# Shaping a minibinder against a Pseudomonas DUF3077 domain-containing protein

The target is a DUF3077 domain-containing protein from Pseudomonas: MHYPPRFENRTRNANELSPLPASSQPYGDVLFINSKAPAHHLFEAATQRMTAVCDLLCVLEGSSHTDVLPQQTARLASALGLLLADARALHEAAYQRLLDEQRPRPARKGPAVTGVVRG

The starting binder is: NELQELAKKFIEVFKEFKDEDDDDEKFRLFKILIKILRKILKTLLKMAGKGSSSDEDFIALLAFLYSQFKKDGDEDDYEDFLKDLKDDDDDD

Backbone model:
């Protein structure tokens, strides 16, 4: 019995993956962006990171006293920085993917005929 | 408090971003969120540098922020941030 074809149907190329800038530190081989994902998937992933940022900032705003010690301030900045780096990378990937989806394809072998089936 | 004002602004812009249906406008608002968040991080790191005894966390944050400023071509902002962290007492 062969493995399920899902391994073959993944059609995943390593060249289509880029490391998440902060979440893969210090190693670049753990977490990746699938640059060929649909643009709206990439943008929703970026939005999820910004949602987490917004949630953390709501907690911070609710702490009107300076209960945040300097150590906690650095850790909060580290968490927000991680989310920012990944959100920015995902947003940039989404934008580039959107441009690629809109960009006209180069003509394959330059068909000389006007496409009757094409509008 | 500058941090609280920045956090309020971020939250307000994020609500506008969530309500926006136009893709081009959402991408623009997302860039504004990034800019506000970088200011928040700059403010947090300034606060951490003034009272921090956790050098490892502070150094990691500095290295991380450097990569963010470098990606945007904002290395001058990073150098200004470093000068503020070295206790430029003009704040007082």
């Amino acid at each position: 019995m062969h493995y399920p074809p899902r391994f073959e149907n993944r059609t995943r190329n390593a060249n289509e993956l880029s490391p998440l800038p902060a979440s893969s530190q210090p190693y670049g081989d753990v977490l990746f962006i699938n640059s060929k994902a649909p643009a709206h998937h990439l943008f929703e992933a970026a939005t999820q990171r910004m949602t987490a940022v917004c949630d953390l900032l709501c907690v911070l705003e609710g702490s009107s006293h300076t209960d945040v010690l300097p150590q906690q301030t650095a850790r909060l900045a580290s968490a927000l920085g991680l989310l920012l780096a990944d959100a920015r990378a995902l947003h940039e990937a989404a934008y580039q993917r959107l441009l690629d989806e809109q960009r006209p394809r180069p003509a394959r072998k330059g068909p000389a005929v006007t496409g009757v089936v094409r509008g | 408090n500058e941090l609280q004002e920045l956090a309020k602004k971020f939250i307000e812009v994020f609500k506008e971003f969530k309500d926006e249906d136009d893709d081009d406008e959402k991408f623009r608002l997302f860039k504004i969120l990034i800019k506000i968040l970088r200011k928040i991080l700059k403010t947090l790191l300034k606060m951490a540098g003034k009272g921090s005894s956790s050098d490892e966390d502070f150094i990691a944050l500095l290295a991380f922020l450097y990569s963010q400023f470098k990606k945007d071509g904002d290395e001058d902002d990073y150098e200004d941030f470093l000068k503020d962290l070295k206790d430029d007492d003009d704040d007082d």

All structures and binding effects here are computed rather than measured, so they may be mistaken.

## Helix 2 and its neighbors

Q: Binder Phe27 rests against target Phe43, His91, Ala94, Tyr95 and Leu98. Consider Phe27 to Ala. Does it raise, lower or preserve predicted binding?

A: Lowers it sharply. Alanine only grazes target His91, the binder shifts, and binder Phe17, Lys26 and Phe30 all lose target Phe43. The ring probably steadies this whole aromatic cluster.

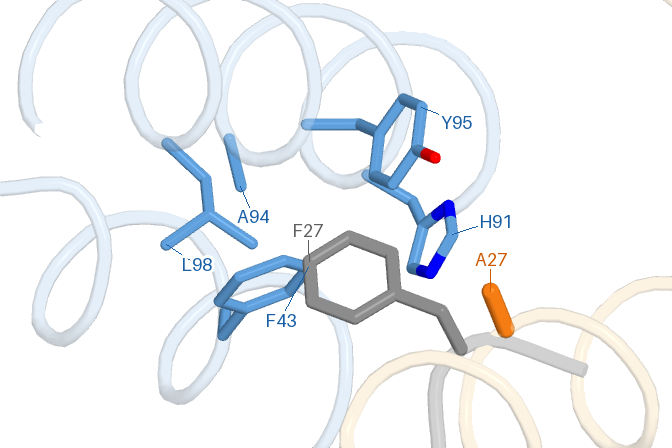
Phe27 to Ala beside target Phe43, His91 and Tyr95, with the old side chain gray, the new one orange and target residues blue. Here and below, any dashes link polar atoms that lie close in one sampled model; the text goes by what most predictions agree on, which may be fewer bonds.

Q: Besides Phe27, the binder uses Phe30 to cover target Phe43, Ala46, Met50, Ala87 and His91, and Leu37 to cover Met50, Val53, Leu80 and Leu84. How do Phe27 to Lys, Phe30 to Leu and Leu37 to Ala look together?

A: Poor; predicted binding deteriorates badly, and no reliable pose emerges. Stripping hydrophobic surface from three places is the likely cause, though their shares cannot be separated.

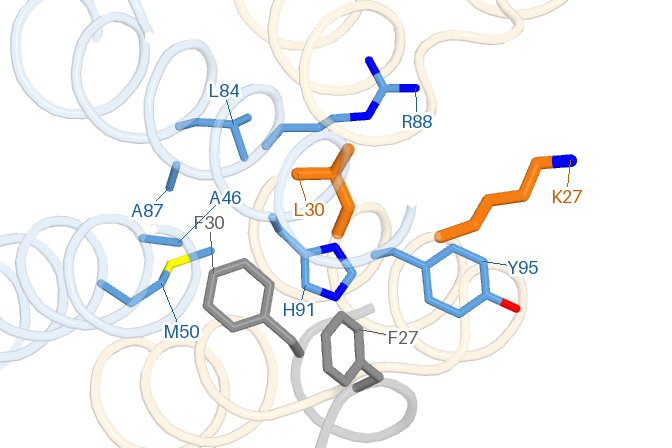
Phe30 to Leu and Phe27 to Lys near target Met50, His91 and Tyr95.

## Helix 3 and the central face

Q: Binder Asp57, in helix 3, has no consistent target contact. Say whether Asp57 to Glu raises predicted binding.

A: It does, and Glu57 carries forward in the best design so far. It makes no consistent contact either, so the interface does not explain the gain. Glutamate's greater preference for helices might contribute.

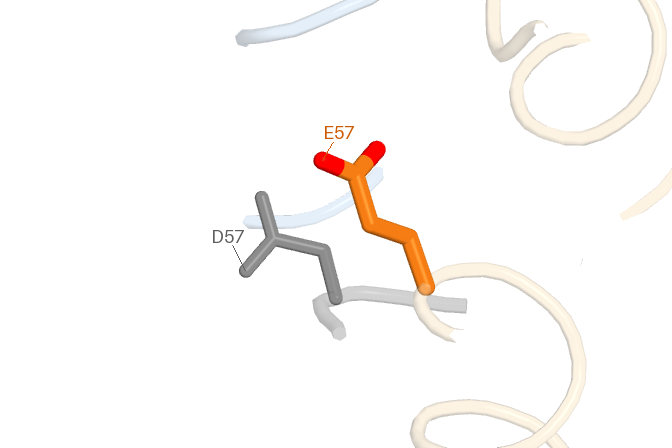
Asp57 to Glu, with no target residue close enough to draw.

Q: Binder Ala7 touches target Leu57, binder Leu61 touches target Ala77, and binder Asp72 forms a salt bridge with target Arg88. Is predicted binding lower or higher after Ala7 to Arg, Leu61 to Val and Asp72 to Tyr?

A: Lower. Arg7 adds target Glu61, but Val61 merely brushes target Ala74, and Tyr72 trades the salt bridge for contact with target Pro21. Helix 1 also sheds contacts. Any of these losses could be responsible.

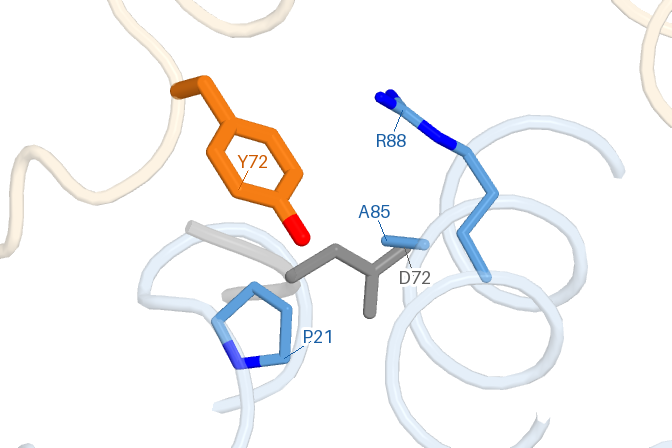
Asp72 to Tyr with target Pro21, Ala85 and Arg88.

Q: Binder Arg38 lies near the similarly charged target Arg88, while binder Leu44 fits against target Thr73, Leu76 and Ala77. Consider Arg38 to Tyr with Leu44 to Trp. What happens to predicted binding?

A: It falls steeply, leaving no dependable pose. Tryptophan may be too bulky for leucine's place, although the tyrosine could also be at fault.

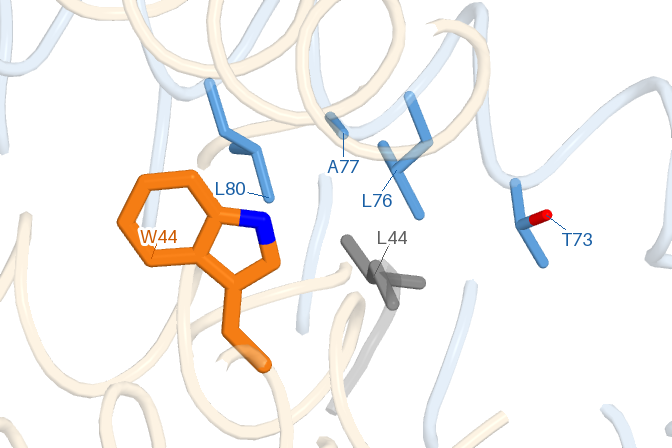
Leu44 to Trp beside target Thr73, Leu76, Ala77 and Leu80.

Q: Binder Ile11 meets target Cys54, Leu57 and Cys58; binder Ile34 meets target Leu84 and Arg88; and binder Leu37 occupies the patch around target Val53. How do Ile11 to Leu, Ile34 to Leu and Leu37 to Asn look?

A: Very poor, with much weaker predicted binding and no trustworthy pose. The leucine swaps are chemically mild, so the main suspect is asparagine, whose amide would find few hydrogen-bond partners in that oily patch.

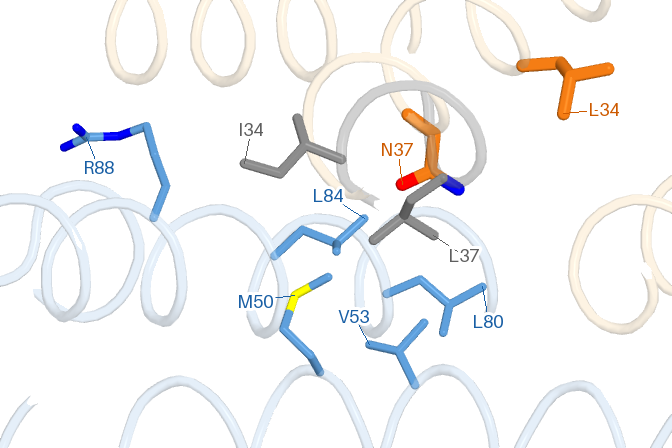
Leu37 to Asn and Ile34 to Leu near target Met50, Val53, Leu80 and Leu84.

## Around target Thr47, Met50 and Arg88

Q: Binder Phe17, in helix 1, leans on target Phe43 and Thr47. Say whether Phe17 to Tyr raises predicted binding.

A: It doesn't; it lowers it. Tyrosine hydrogen-bonds to target Thr47 and His91, but the binder moves: its Phe30 loses target Ala46 and its Leu37 loses target Met50. The new bonds apparently fail to repay the disturbed packing.

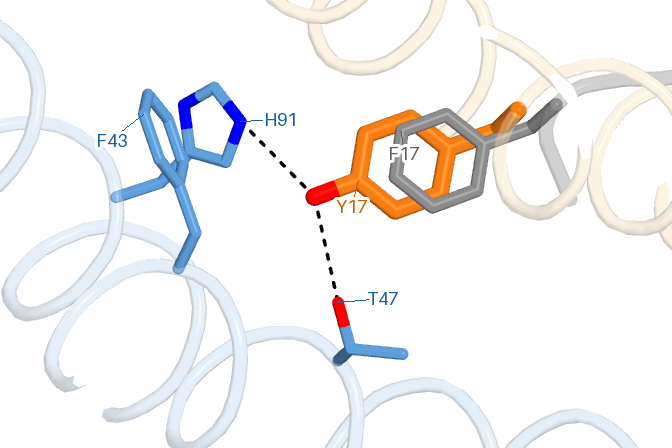
Phe17 to Tyr with target Phe43, Thr47 and His91.

Q: Binder Phe30 sits among target Ala46, Met50, Ala87 and His91, while binder Leu33 just reaches that methionine. Is predicted binding lower or higher after Phe30 to Met and Leu33 to Met?

A: Far lower, and the pose becomes uncertain. Together with the earlier leucine at position 30, this suggests the site prefers a rigid ring, though neither replacement is tested alone.

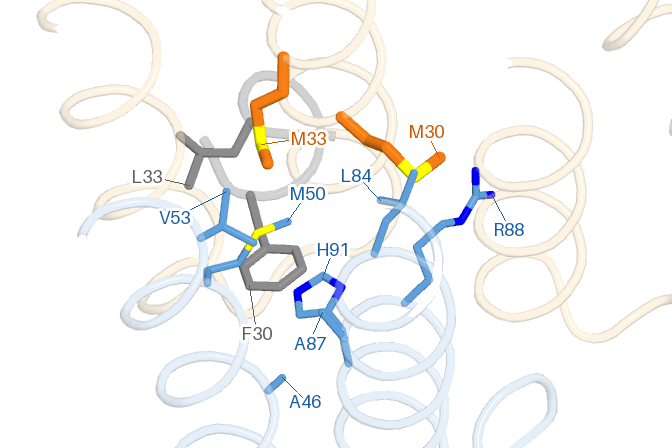
Phe30 to Met and Leu33 to Met near target Ala46, Met50, Ala87 and His91.

Q: Binder Leu37 contacts target Met50, Val53, Leu80 and Leu84, and binder Arg38 still neighbors target Arg88. Consider Leu37 to Ile with Arg38 to Glu. Do they raise, lower or preserve predicted binding?

A: Preserve it, roughly, and neither is kept. Glu38 forms a salt bridge with target Arg88, while Ile37 retains only target Val53 and Leu84. Better charge pairing may offset poorer packing, or both effects may be small.

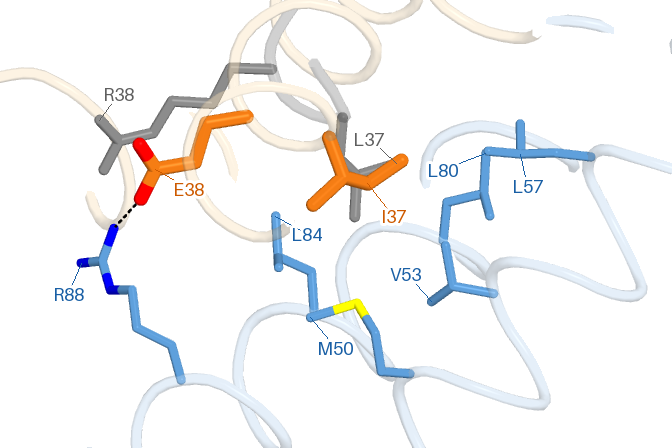
Leu37 to Ile and Arg38 to Glu with target Val53, Leu80, Leu84 and Arg88.

Q: In the best design so far, binder Lys26 touches target Phe43, and binder Phe27 touches target His91 and Tyr95. How do Lys26 to Arg and Phe27 to Ser look?

A: Poor; predicted binding deteriorates. Arg26 hardly reaches target Thr47, Ser27 only skims the old ring's partners, and binder Phe17 loses target Phe43. As with alanine, a small residue at 27 seems unable to support this cluster.

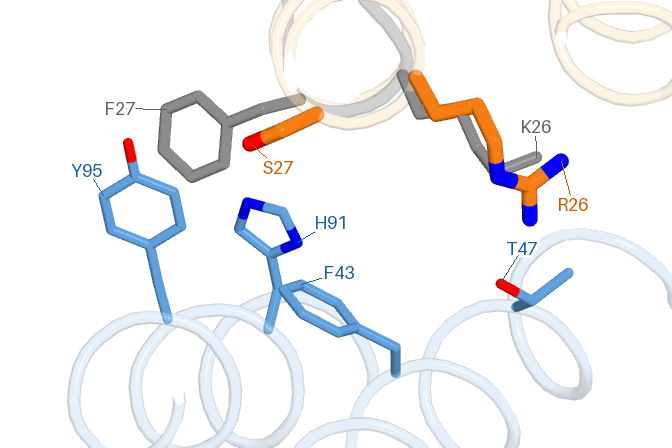
Phe27 to Ser and Lys26 to Arg beside target Phe43, Thr47, His91 and Tyr95.

## Along helix 2 toward target Pro70

Q: Binder Phe30 occupies the site by target Met50 and His91, and binder Gly51 grazes target Pro70. Say whether Phe30 to Trp with Gly51 to Val raises predicted binding.

A: It does, and both join the best design so far. Trp30 keeps target Ala46, Met50, Ala87 and His91, while Val51 settles against target Pro70. Added hydrophobic surface from either edit could outweigh the contacts that binder Phe17 and Lys26 lose.

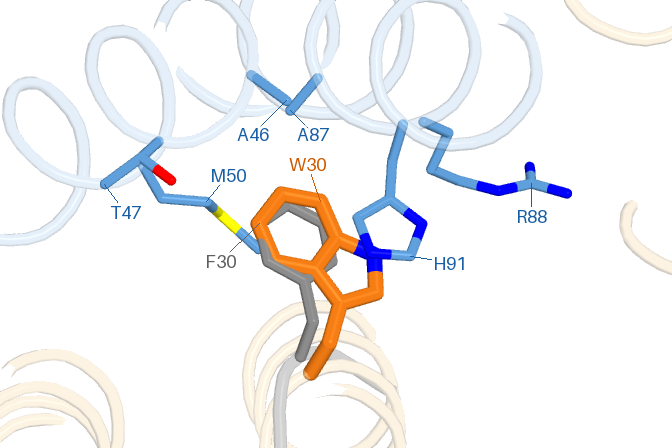
Phe30 to Trp among target Ala46, Met50, Ala87 and His91.

Q: Binder Ser52, in the loop after helix 2, has no lasting target contact. Is predicted binding lower or higher after Ser52 to Leu?

A: Neither; essentially the same, so serine stays. Leucine reaches target Pro70, and binder Ala48 replaces binder Met47 against target Thr73. An extra contact on this edge seems to be worth little.

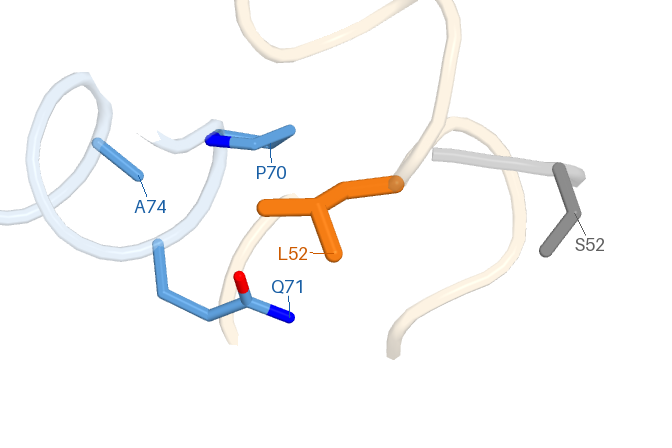
Ser52 to Leu near target Pro70, Gln71 and Ala74.

## The target helix from Thr73 to Arg88, and nearby Leu57

Q: Binder Leu44 lies on target Thr73, Leu76 and Ala77, and binder Leu61 on target Ala77 and Ser78. Consider Leu44 to Phe with Leu61 to Asp. Which way does predicted binding go?

A: Down. Phe44 gains target Leu80 while binder Leu37 loses it, and Asp61 scarcely meets target Ala74 and Ser78. The ring may crowd existing packing, and aspartate is probably a poor substitute for leucine's nonpolar surface.

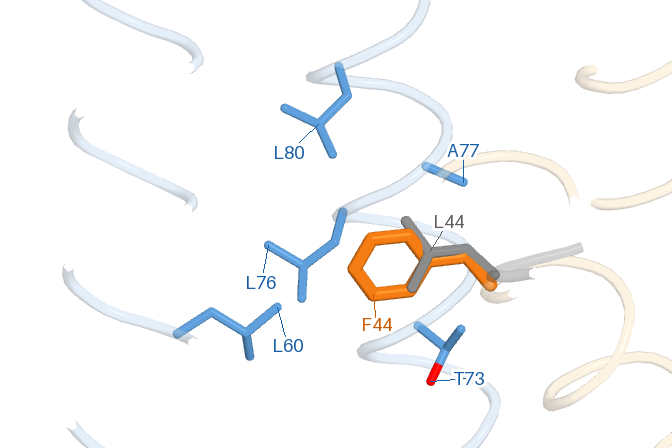
Leu44 to Phe with target Thr73, Leu76, Ala77 and Leu80.

Q: Binder Ile34 contacts target Met50, Leu84 and Arg88, binder Ala60 has no regular partner, and binder Phe64 touches target Leu82. How do Ile34 to Val, Ala60 to Arg and Phe64 to Leu look?

A: Promising: predicted binding improves, and all three enter the best design so far. Val34 gives up target Met50, which binder Leu37 regains. Leu64 rests on target Gly81, and Arg60 finds no steady partner. Smaller side chains may let the helices settle together, but no single edit can be credited.

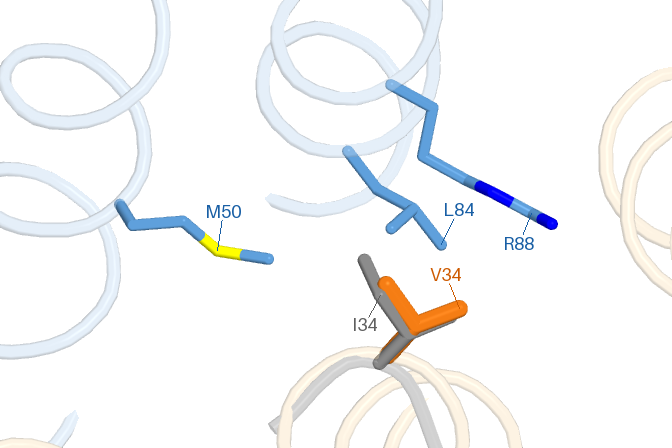
Ile34 to Val beside target Met50, Leu84 and Arg88.

Q: Binder Leu44 covers target Thr73, Leu76 and Ala77, and binder Leu64 covers target Gly81. Say whether Leu44 to His with Leu64 to His raises predicted binding.

A: It doesn't; it lowers it drastically, with no convincing pose. Polar rings are probably costly to bury here. Every ring tried at 44 accompanies a decline, though always alongside another edit.

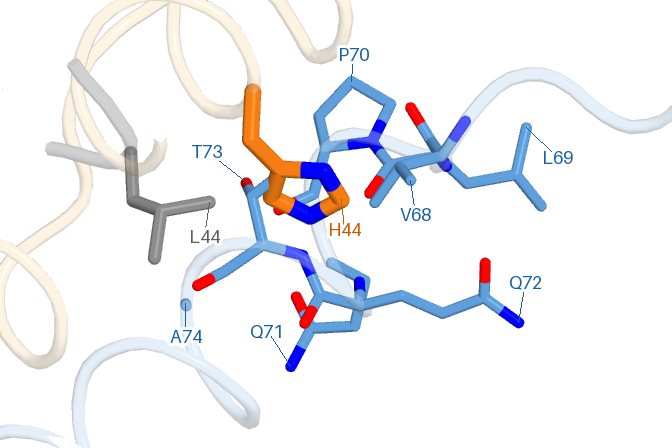
Leu44 to His near target Pro70, Thr73 and Ala74.

Q: Binder Ile11 rests on target Cys54, Leu57 and Cys58, and binder Ile40 shares that leucine. Is predicted binding lower or higher after Ile11 to Phe and Ile40 to Phe?

A: Lower. Phe11 keeps the same partners and Phe40 adds target Leu60 and Leu80, but binder Leu3, Ala7 and Leu37 lose target Leu60, Leu57 and Met50, respectively. The rings may prop neighboring residues away from the target.

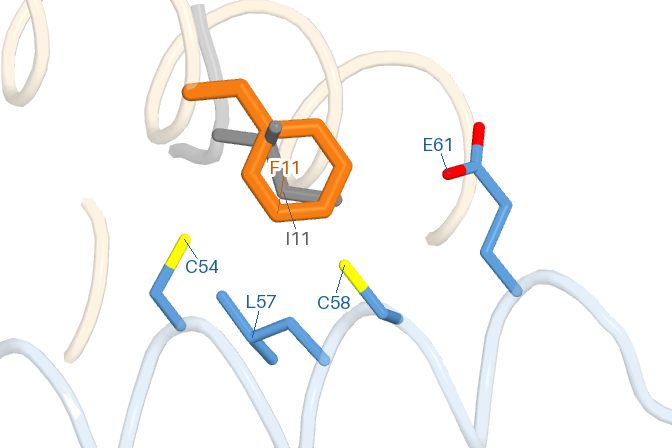
Ile11 to Phe with target Cys54, Leu57, Cys58 and Glu61.

## What this target wants

The best design overall combines Phe30 to Trp, Ile34 to Val, Gly51 to Val, Asp57 to Glu, Ala60 to Arg and Phe64 to Leu. It has a confidently modelled interface and far better predicted binding than the start.

Its sequence is: NELQELAKKFIEVFKEFKDEDDDDEKFRLWKILVKILRKILKTLLKMAGKVSSSDEEFIRLLALLYSQFKKDGDEDDYEDFLKDLKDDDDDD

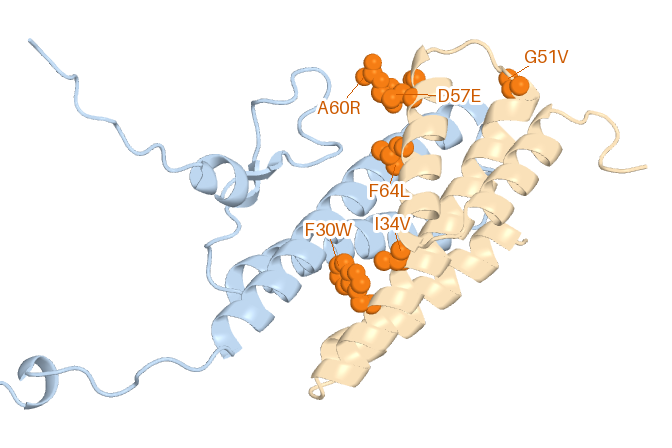
The final complex, with the target pale blue, the binder pale orange and side chains that differ from the start as orange spheres.

The predictions favor aromatic rings at binder positions 27 and 30, facing the target's Phe43, Met50, His91 and Tyr95 region. Phe27 has the clearest support, since replacing it alone is so damaging. Binder Phe10 and Phe14, never edited, also cover target Met50 and Cys54.

Elsewhere they favor moderately sized aliphatic side chains: binder Ile11 and Ile40 at target Leu57, binder Val34, Leu37, Leu41, Leu44, Leu61 and Leu64 along the target helix from Thr73 to Arg88, and binder Val51 at target Pro70. Polar residues complete the final model, with binder Glu57 hydrogen-bonding to target Ser78, binder Gln68 and Asp72 engaging target Arg88, and binder Lys71 pairing with target Glu92.

Most of these preferences come from combined edits. With that caution, the predictions argue against small residues at binder position 27, nonaromatic ones at 30, polar ones at 37, 44, 61 and 64, rings at 11, 40 and 44, and new hydrogen bonds that come at the expense of existing packing.